Biochemist: The target is a DUF2383 domain-containing protein from Chromatiaceae: MTGMSDSDYRYILNELESLLEETAETLERFHETGMDEILRDDYQKLLEIQAKALREHERYLNALRQEPNRRH

The starting nanobody, numbered sequentially, is: QLQLVESGGGLVQPGGSLRLSCEASGFLFPLYDMAWYRQAPGKQRELVAFITHGGSTDYADSVKGRFTISRDNAKNTVYLQMNSLRPEDTAIYYCAKRDIGSYDPDDLYWGKGTPVTVSS

Predicted starting complex, target first:
């Protein structure tokens, strides 16, 4: 986190948002096809990815909102 | 059972080419960002190339235009095509799985590496 620019944070946030979108689409397909029961381990991994991505998105968003270190 | 298995390293003359492969298992590979790092003797590991889960790429300045990272999600494999090799590219090359949202090298899972030697 230290030493990252505003554009670095925004890049990471954009990548996490893209990942969340892909994960949500994949979870929807699992539910539509019943694969959440057939591929139970993969379904659980998807839930873990979603949870981690949400936490990291919040972490980086909070870090972006804090003022950069200003030393003159 | 998370594994990253690198292959394709070897001895090559300056100006030559090599293609490194990294086969992944034990995680949902298509949803993870992947990278290649390298470490020359007596130096720190350095980022060579990075590819996101969505396929966007970035490169160290020293390899831009010569190296190409790519991925094949159907084969759970990430590649590094290395062209116009120079003696300074001599290193052990490591495949790395990035943790979600991490830019810290301590949060990476590393393969065991594949050696590349560029020498006459």
């Amino acid at each position: 986190m230290t030493g990252m620019s505003d554009s670095d944070y925004r890049y990471i946030l954009n990548e996490l948002e893209s990942l969340l979108e892909e994960t949500a689409e994949t979870l929807e397909r699992f539910h539509e096809t019943g694969m959440d029961e057939i591929l139970r381990d993969d379904y659980q991994k998807l839930l873990e990815i979603q949870a981690k991505a949400l936490r990291e998105h919040e972490r980086y968003l909070n870090a972006l909102r804090q003022e950069p270190n200003r030393r003159h | 059972q998370l594994q990253l298995v690198e292959s394709g390293g070897g001895l090559v003359q300056p100006g030559g080419s090599l293609r490194l492969s990294c086969e992944a298992s034990g995680f949902l590979f298509p949803l993870y960002d992947m990278a290649w790092y390298r470490q020359a003797p007596g130096k720190q590991r350095e980022l060579v190339a990075f590819i996101t889960h969505g396929g966007s790429t970035d490169y160290a300045d020293s390899v831009k235009g010569r190296f190409t990272i790519s991925r094949d999600n159907a084969k759970n494999t990430v590649y590094l095509q290395m062209n116009s090799l120079r003696p300074e590219d001599t290193a052990i090359y490591y495949c790395a799985k990035r943790d979600i949202g991490s830019y810290d090298p301590d949060d990476l899972y590393w393969g065991k590496g594949t050696p590349v030697t560029v020498s006459s």

Structural biologist: All structures and outcomes here are computed predictions, plausible but unverified by measurement.

Biochemist: Is the T52->K, H53->R, G54->R variant predicted to strengthen or weaken binding?

Structural biologist: Predicted to strengthen it greatly. In CDR2, binder K52 hydrogen-bonds to target Y11, whereas threonine rested against E15. Binder R53 replaces histidine's hydrogen bond to target E22 with a salt bridge, while R54 grazes target S18. Positive charge probably suits this acidic helix, though no single mutation can be credited. This variant becomes the template.

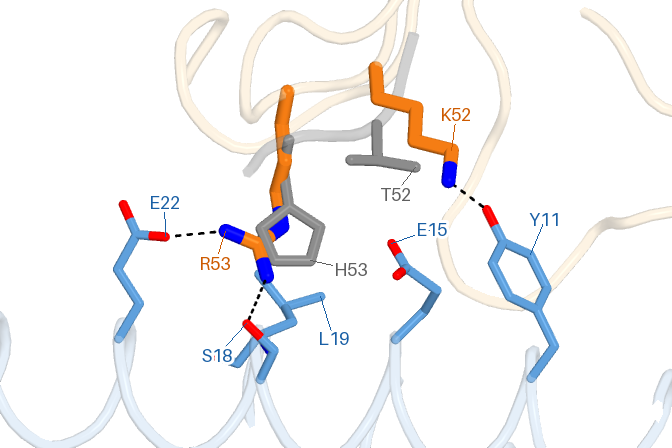
Binder H53->R and T52->K, old side chains gray and new orange, with target Y11, E15, S18 and E22 in blue. Only one of the repeated predictions is pictured each time, with dashes for its possible hydrogen bonds; only those that persist from model to model count as bonds in the text.

Biochemist: Do F27->Y and K52->R give the target a stronger predicted partner than the template?

Structural biologist: No, a weaker one is predicted. Binder Y27 reaches target F30 and M35, but R52 lies against target Y11 without lysine's hydrogen bond. Binder L28 and L31 also lose target I49, which may outweigh the gains.

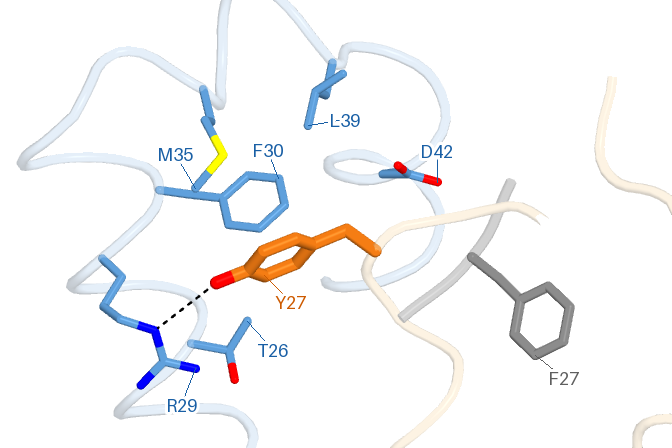
Binder F27->Y near target F30 and M35, with the old binder laid onto the new pose.

Biochemist: Do G26->A and K52->F improve predicted binding?

Structural biologist: No, they make predicted binding much worse. Binder G26 only brushed target K45, while phenylalanine cannot supply lysine's hydrogen bond to target Y11. That loss may matter, but no reliable pose emerges to confirm it.

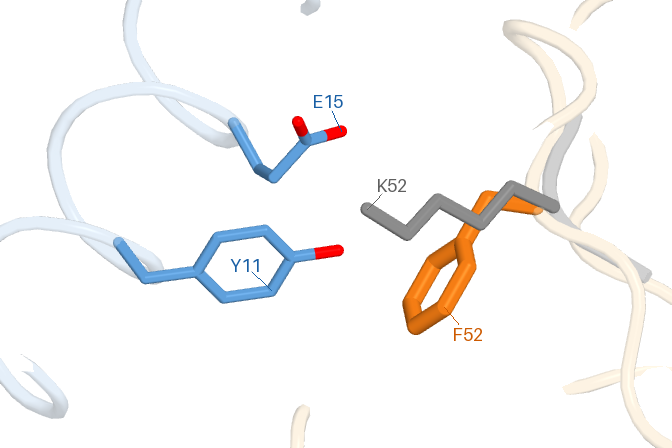
Binder K52->F near target Y11 and E15.

Biochemist: How do I100->A, Y103->R and D104->S change predicted affinity?

Structural biologist: They are expected to lower it sharply. In CDR3, binder I100 sat against target L19, K52 and A53, and Y103 against target I12 and Y60; binder D104 had no steady partner. The variant cannot be placed confidently, so lost hydrophobic packing is only an inference.

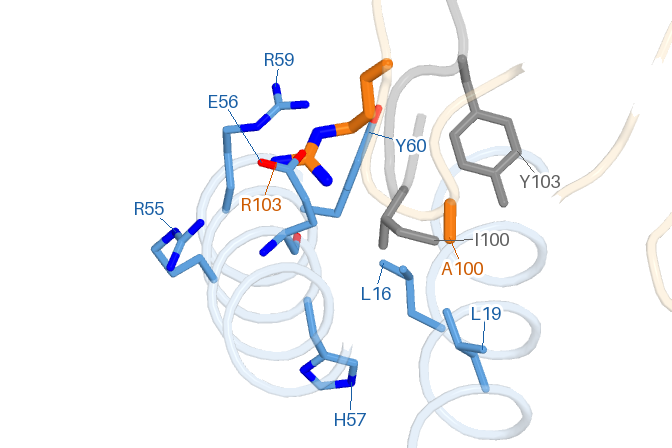
Binder I100->A and Y103->R, overlaid on the earlier pose, near target L19, R59 and Y60.

Biochemist: What happens to predicted binding when the binder carries L28->F and L31->W?

Structural biologist: Modelled binding improves. In CDR1, binder F28 keeps leucine's contacts with target D42, K45, L46 and I49. Binder W31 retains target L19, E22 and I49, adds T26 and L46, and hydrogen-bonds to T23. The larger aromatics probably fill the surface between helices better, although hydrogen bonds from binder R53 and G101 to target S18 and R59, respectively, disappear. Both mutations join the template.

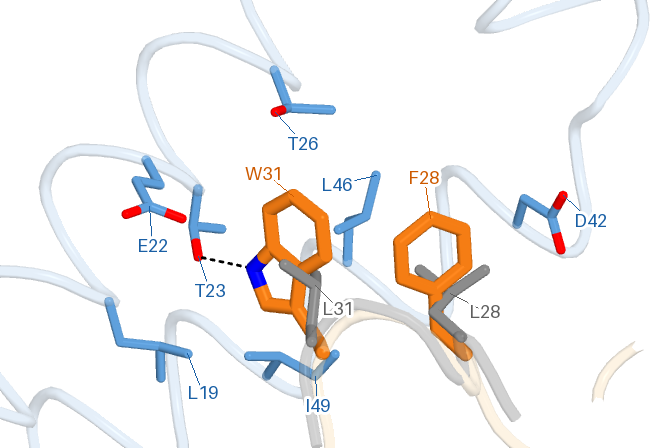
Binder L31->W and L28->F near target L19, T23, T26, L46 and I49.

Biochemist: Are G26->Y, F27->M and I100->R predicted to strengthen or weaken binding?

Structural biologist: Predicted to weaken it greatly, leaving no dependable pose. Binder G26 and F27 only skimmed target K45, whereas I100 nestled among target L19, I49, K52 and A53. Arginine plausibly suits that largely nonpolar patch poorly.

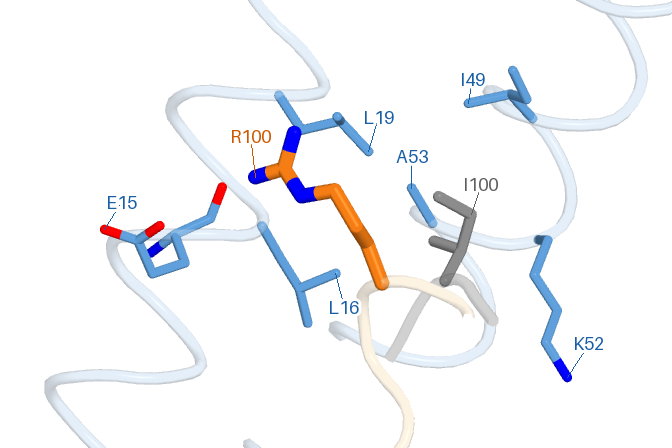
Binder I100->R, overlaid on the earlier pose, near target L19, I49, K52 and A53.

Biochemist: Do I100->Y and Y103->L make a stronger predicted partner?

Structural biologist: No, a far weaker one is expected. Tyrosine may crowd isoleucine's site, and leucine may not replace the ring against target I12. The new contacts are too uncertain to tell.

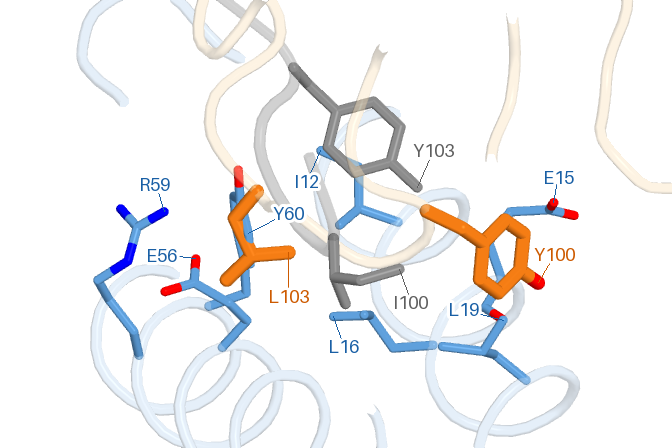
Binder I100->Y and Y103->L, overlaid on the earlier pose, near target I12, L19 and Y60.

Biochemist: Do F28->L, I100->A and G101->L improve modelled binding?

Structural biologist: No, modelled binding becomes much worse. Binder L28 keeps phenylalanine's neighbours, but A100 merely grazes target L16. Binder L101 takes over target L19, K52 and A53, losing glycine's backbone hydrogen bond to target Y60. Moving the hydrophobic side chain along the loop apparently fails to compensate.

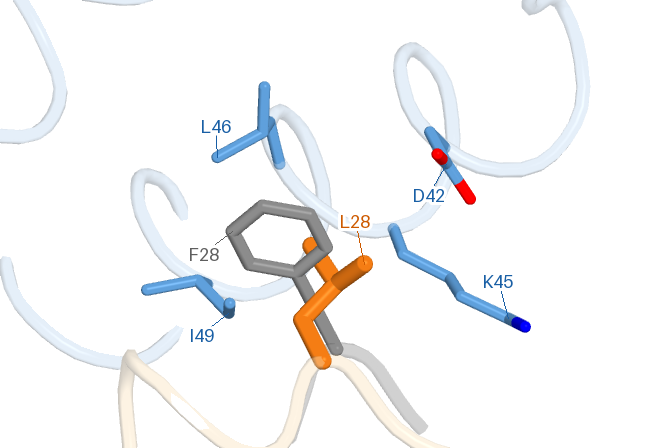
Binder F28->L near target D42, K45, L46 and I49.

Biochemist: How do D99->M and Y103->M change computed affinity?

Structural biologist: They are predicted to lower it steeply. Binder D99 had only glancing contact with target K52, and Y103 leaned on target I12. Without a trustworthy new pose, the cause remains unclear.

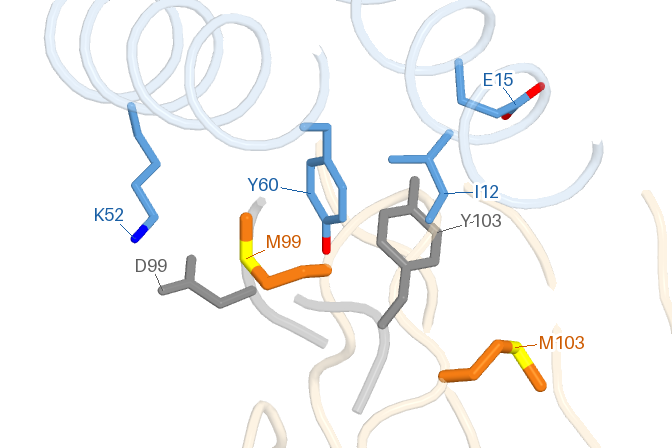
Binder D99->M and Y103->M, overlaid on the earlier pose, near target I12 and K52.

Biochemist: What happens to predicted binding with F27->M and R53->Y?

Structural biologist: It is expected to deteriorate badly. Binder M27 reaches target F30 and D42, and Y53 keeps target L19, but arginine's salt bridge to E22 goes. Binder R54 switches its own bridge from target E22 to E15, and W31 loses its hydrogen bond to target T23. Charge pairing with that E22 therefore looks valuable.

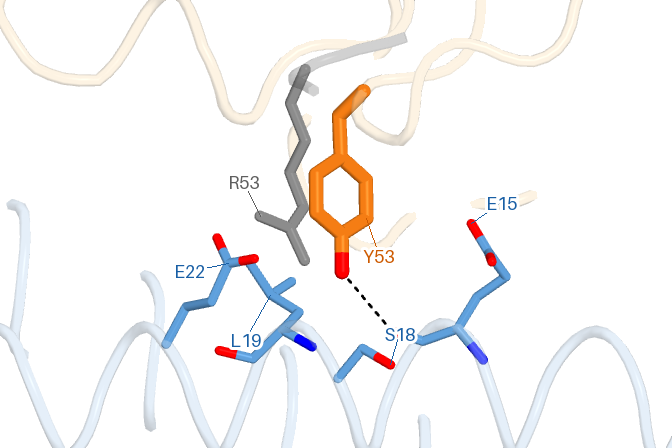
Binder R53->Y near target E15, L19 and E22.

Biochemist: Are R53->W and I100->K predicted to strengthen or weaken binding?

Structural biologist: Predicted to weaken it severely. No convincing pose emerges, but tryptophan cannot keep the salt bridge to target E22, and lysine would bring positive charge beside target K52, where isoleucine packed.

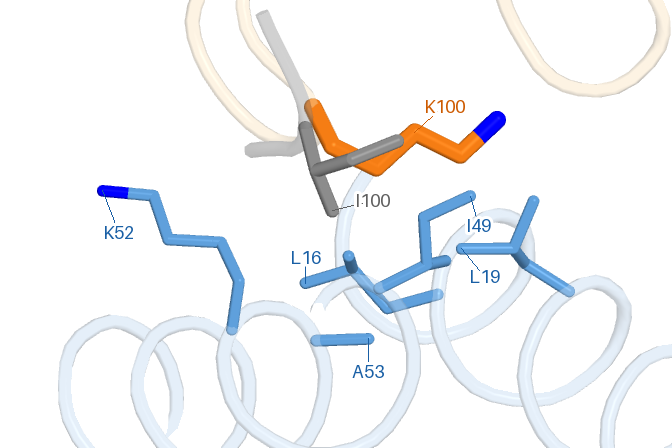
Binder I100->K, overlaid on the earlier pose, near target L19, I49 and K52.

Biochemist: Do I100->E and G101->S give the target a stronger predicted partner?

Structural biologist: No, a much weaker one is predicted. Binder E100 keeps target L19 and I49 but cedes K52 and A53 to binder S101, which lacks the backbone bond to target Y60. New salt bridges, from binder K52 to target E15 and binder D99 to target K52, don't compensate, perhaps because burying glutamate is costly.

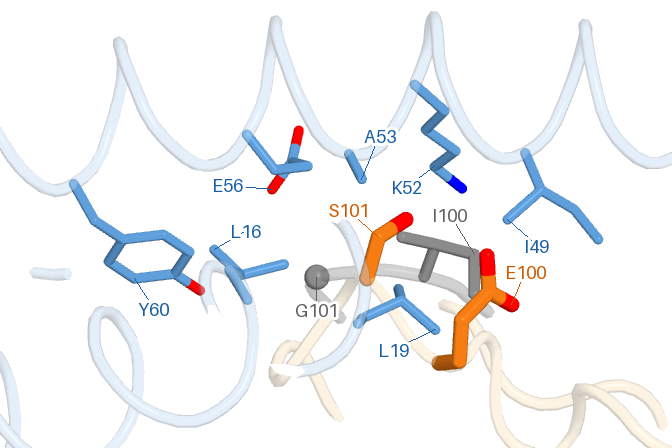
Binder I100->E and G101->S near target L19, I49, A53 and Y60.

Biochemist: Do F28->E, Y32->D and K52->M improve predicted binding?

Structural biologist: No, predicted binding is far worse. Binder E28 loses target D42 and L46, binder D32 leaves target I49, and binder M52 touches target Y11 without hydrogen bonding. Carboxylates probably cover this hydrophobic stretch poorly compared with aromatic rings.

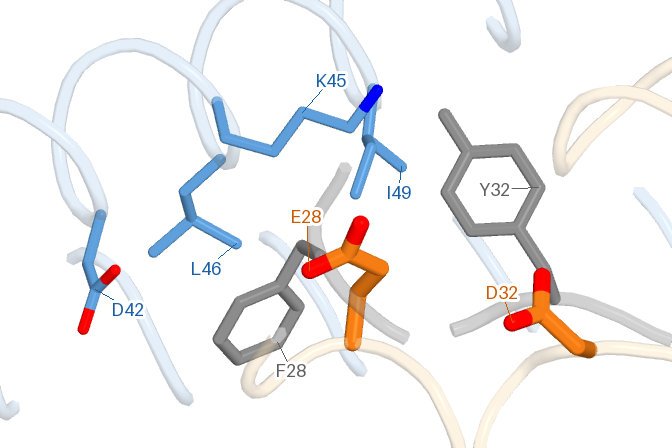
Binder F28->E and Y32->D near target D42, L46 and I49.

Biochemist: How do F28->L, Y32->W and Y103->F change modelled affinity?

Structural biologist: They are expected to lower it greatly. Each replacement keeps its predecessor's target partners, and binder F103 adds target M4. Binder W31 loses its hydrogen bond to target T23, but salt bridges appear elsewhere, so the contacts don't readily explain such a drop.

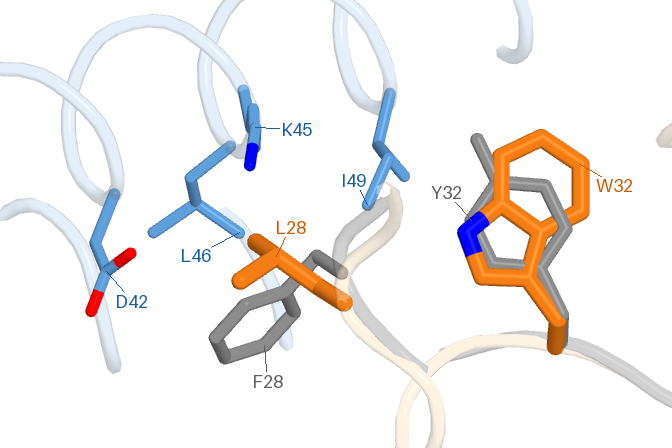
Binder F28->L and Y32->W near target K45, L46 and I49.

Biochemist: What happens to predicted binding with F28->L, W31->L and Y103->R?

Structural biologist: Computed binding deteriorates sharply. Binder R103 keeps target I12 and gains a salt bridge to D8, and L28 retains its target neighbours. Binder L31, however, reaches only target L19 and I49, suggesting that tryptophan's breadth and hydrogen bond are missed.

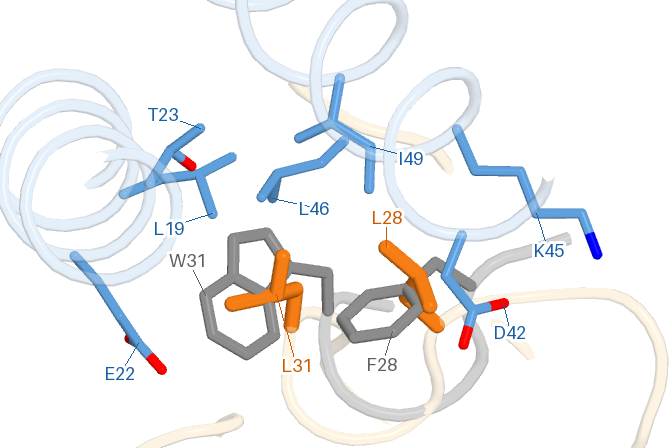
Binder W31->L and F28->L near target L19, T23, L46 and I49.

Biochemist: Are R53->H and G101->E predicted to strengthen or weaken binding?

Structural biologist: Predicted to weaken it drastically, with the pose unresolved. Mostly neutral histidine would probably forfeit the salt bridge to target E22, and glutamate may not fit where glycine's backbone bonded to target Y60.

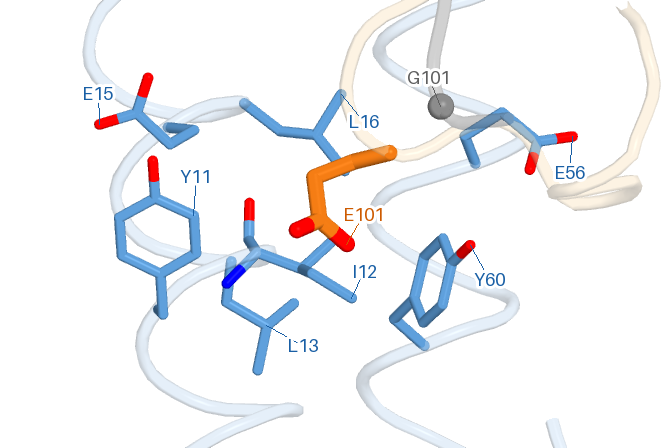
Binder G101->E, overlaid on the earlier pose, near target E15, E56 and Y60.

Biochemist: Do R53->K and D99->Y make a stronger predicted partner than the template?

Structural biologist: No, a far weaker one is expected. Lysine preserves the charge that paired with target E22, so either arginine's shape matters or tyrosine is unwelcome near target K52. This trial yields no reliable pose and cannot separate them.

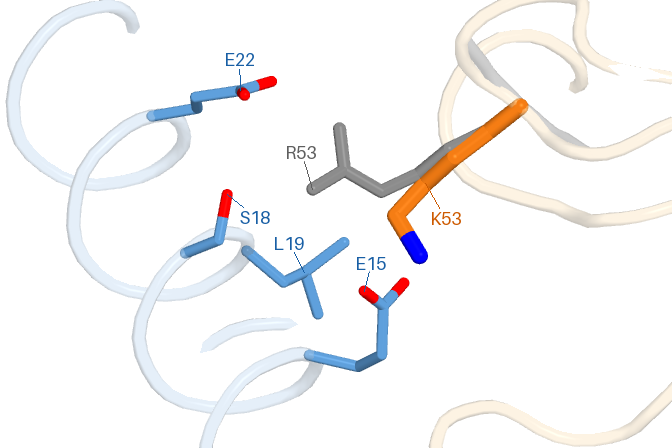
Binder R53->K, overlaid on the earlier pose, near target L19 and E22.

Biochemist: Do R53->H and I100->A improve computed binding?

Structural biologist: No, computed binding is much worse. The variant's placement is uncertain, but it probably sacrifices both arginine's bridge to target E22 and isoleucine's packing around target L19 and A53.

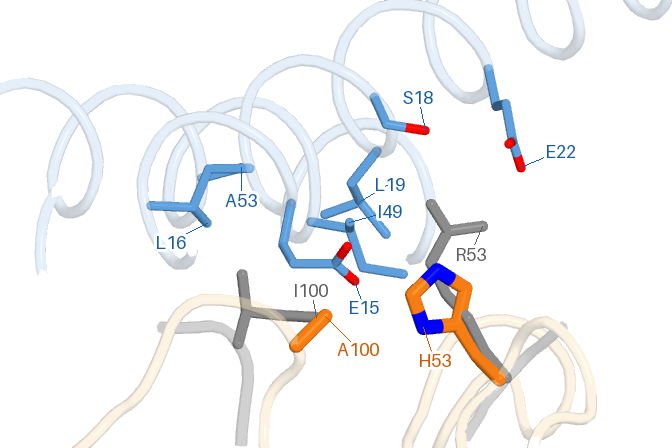
Binder I100->A and R53->H, overlaid on the earlier pose, near target L19, E22 and A53.

Biochemist: How do F27->Y and R54->H change predicted affinity?

Structural biologist: They are predicted to leave it about unchanged, so the template stays. Either ring at binder position 27 only brushes target K45. Binder H54 trades arginine's hydrogen bond to target S18 and salt bridge to E22 for a hydrogen bond to E22, which apparently suffices with binder R53 present.

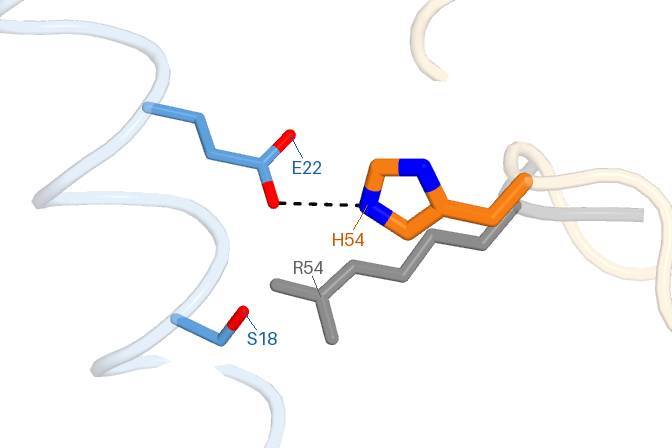
Binder R54->H near target S18 and E22.

Biochemist: Which design ranks best overall?

Structural biologist: The one carrying L28->F, L31->W, T52->K, H53->R and G54->R. Its interface is confidently modelled, and it is predicted to bind far better than the start: QLQLVESGGGLVQPGGSLRLSCEASGFFFPWYDMAWYRQAPGKQRELVAFIKRRGSTDYADSVKGRFTISRDNAKNTVYLQMNSLRPEDTAIYYCAKRDIGSYDPDDLYWGKGTPVTVSS

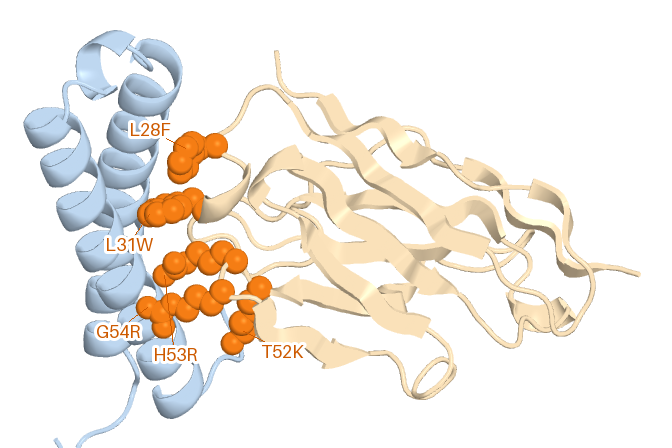
The whole final complex, target pale blue and binder pale orange, with side chains that differ from the start as orange spheres.

Biochemist: What does this target want from a binder?

Structural biologist: The predictions favor hydrophobic cover over target L19, L46, I49 and A53. On the binder, that means aromatic F28, W31 and Y32 alongside aliphatic I100, with tryptophan also hydrogen-bonding to target T23. Binder G101 offers its backbone to target Y60, and Y103 covers target I12. They also favor a positive CDR2, with K52 bonding to target Y11 and R53 pairing with target E22; binder position 54 appears to accept arginine or histidine.

They disfavor variants that shrink, enlarge or charge binder I100, add a side chain at 101, put acids at 28 and 32, or replace binder K52, R53 or Y103. Because every trial combines mutations, each individual preference remains an inference.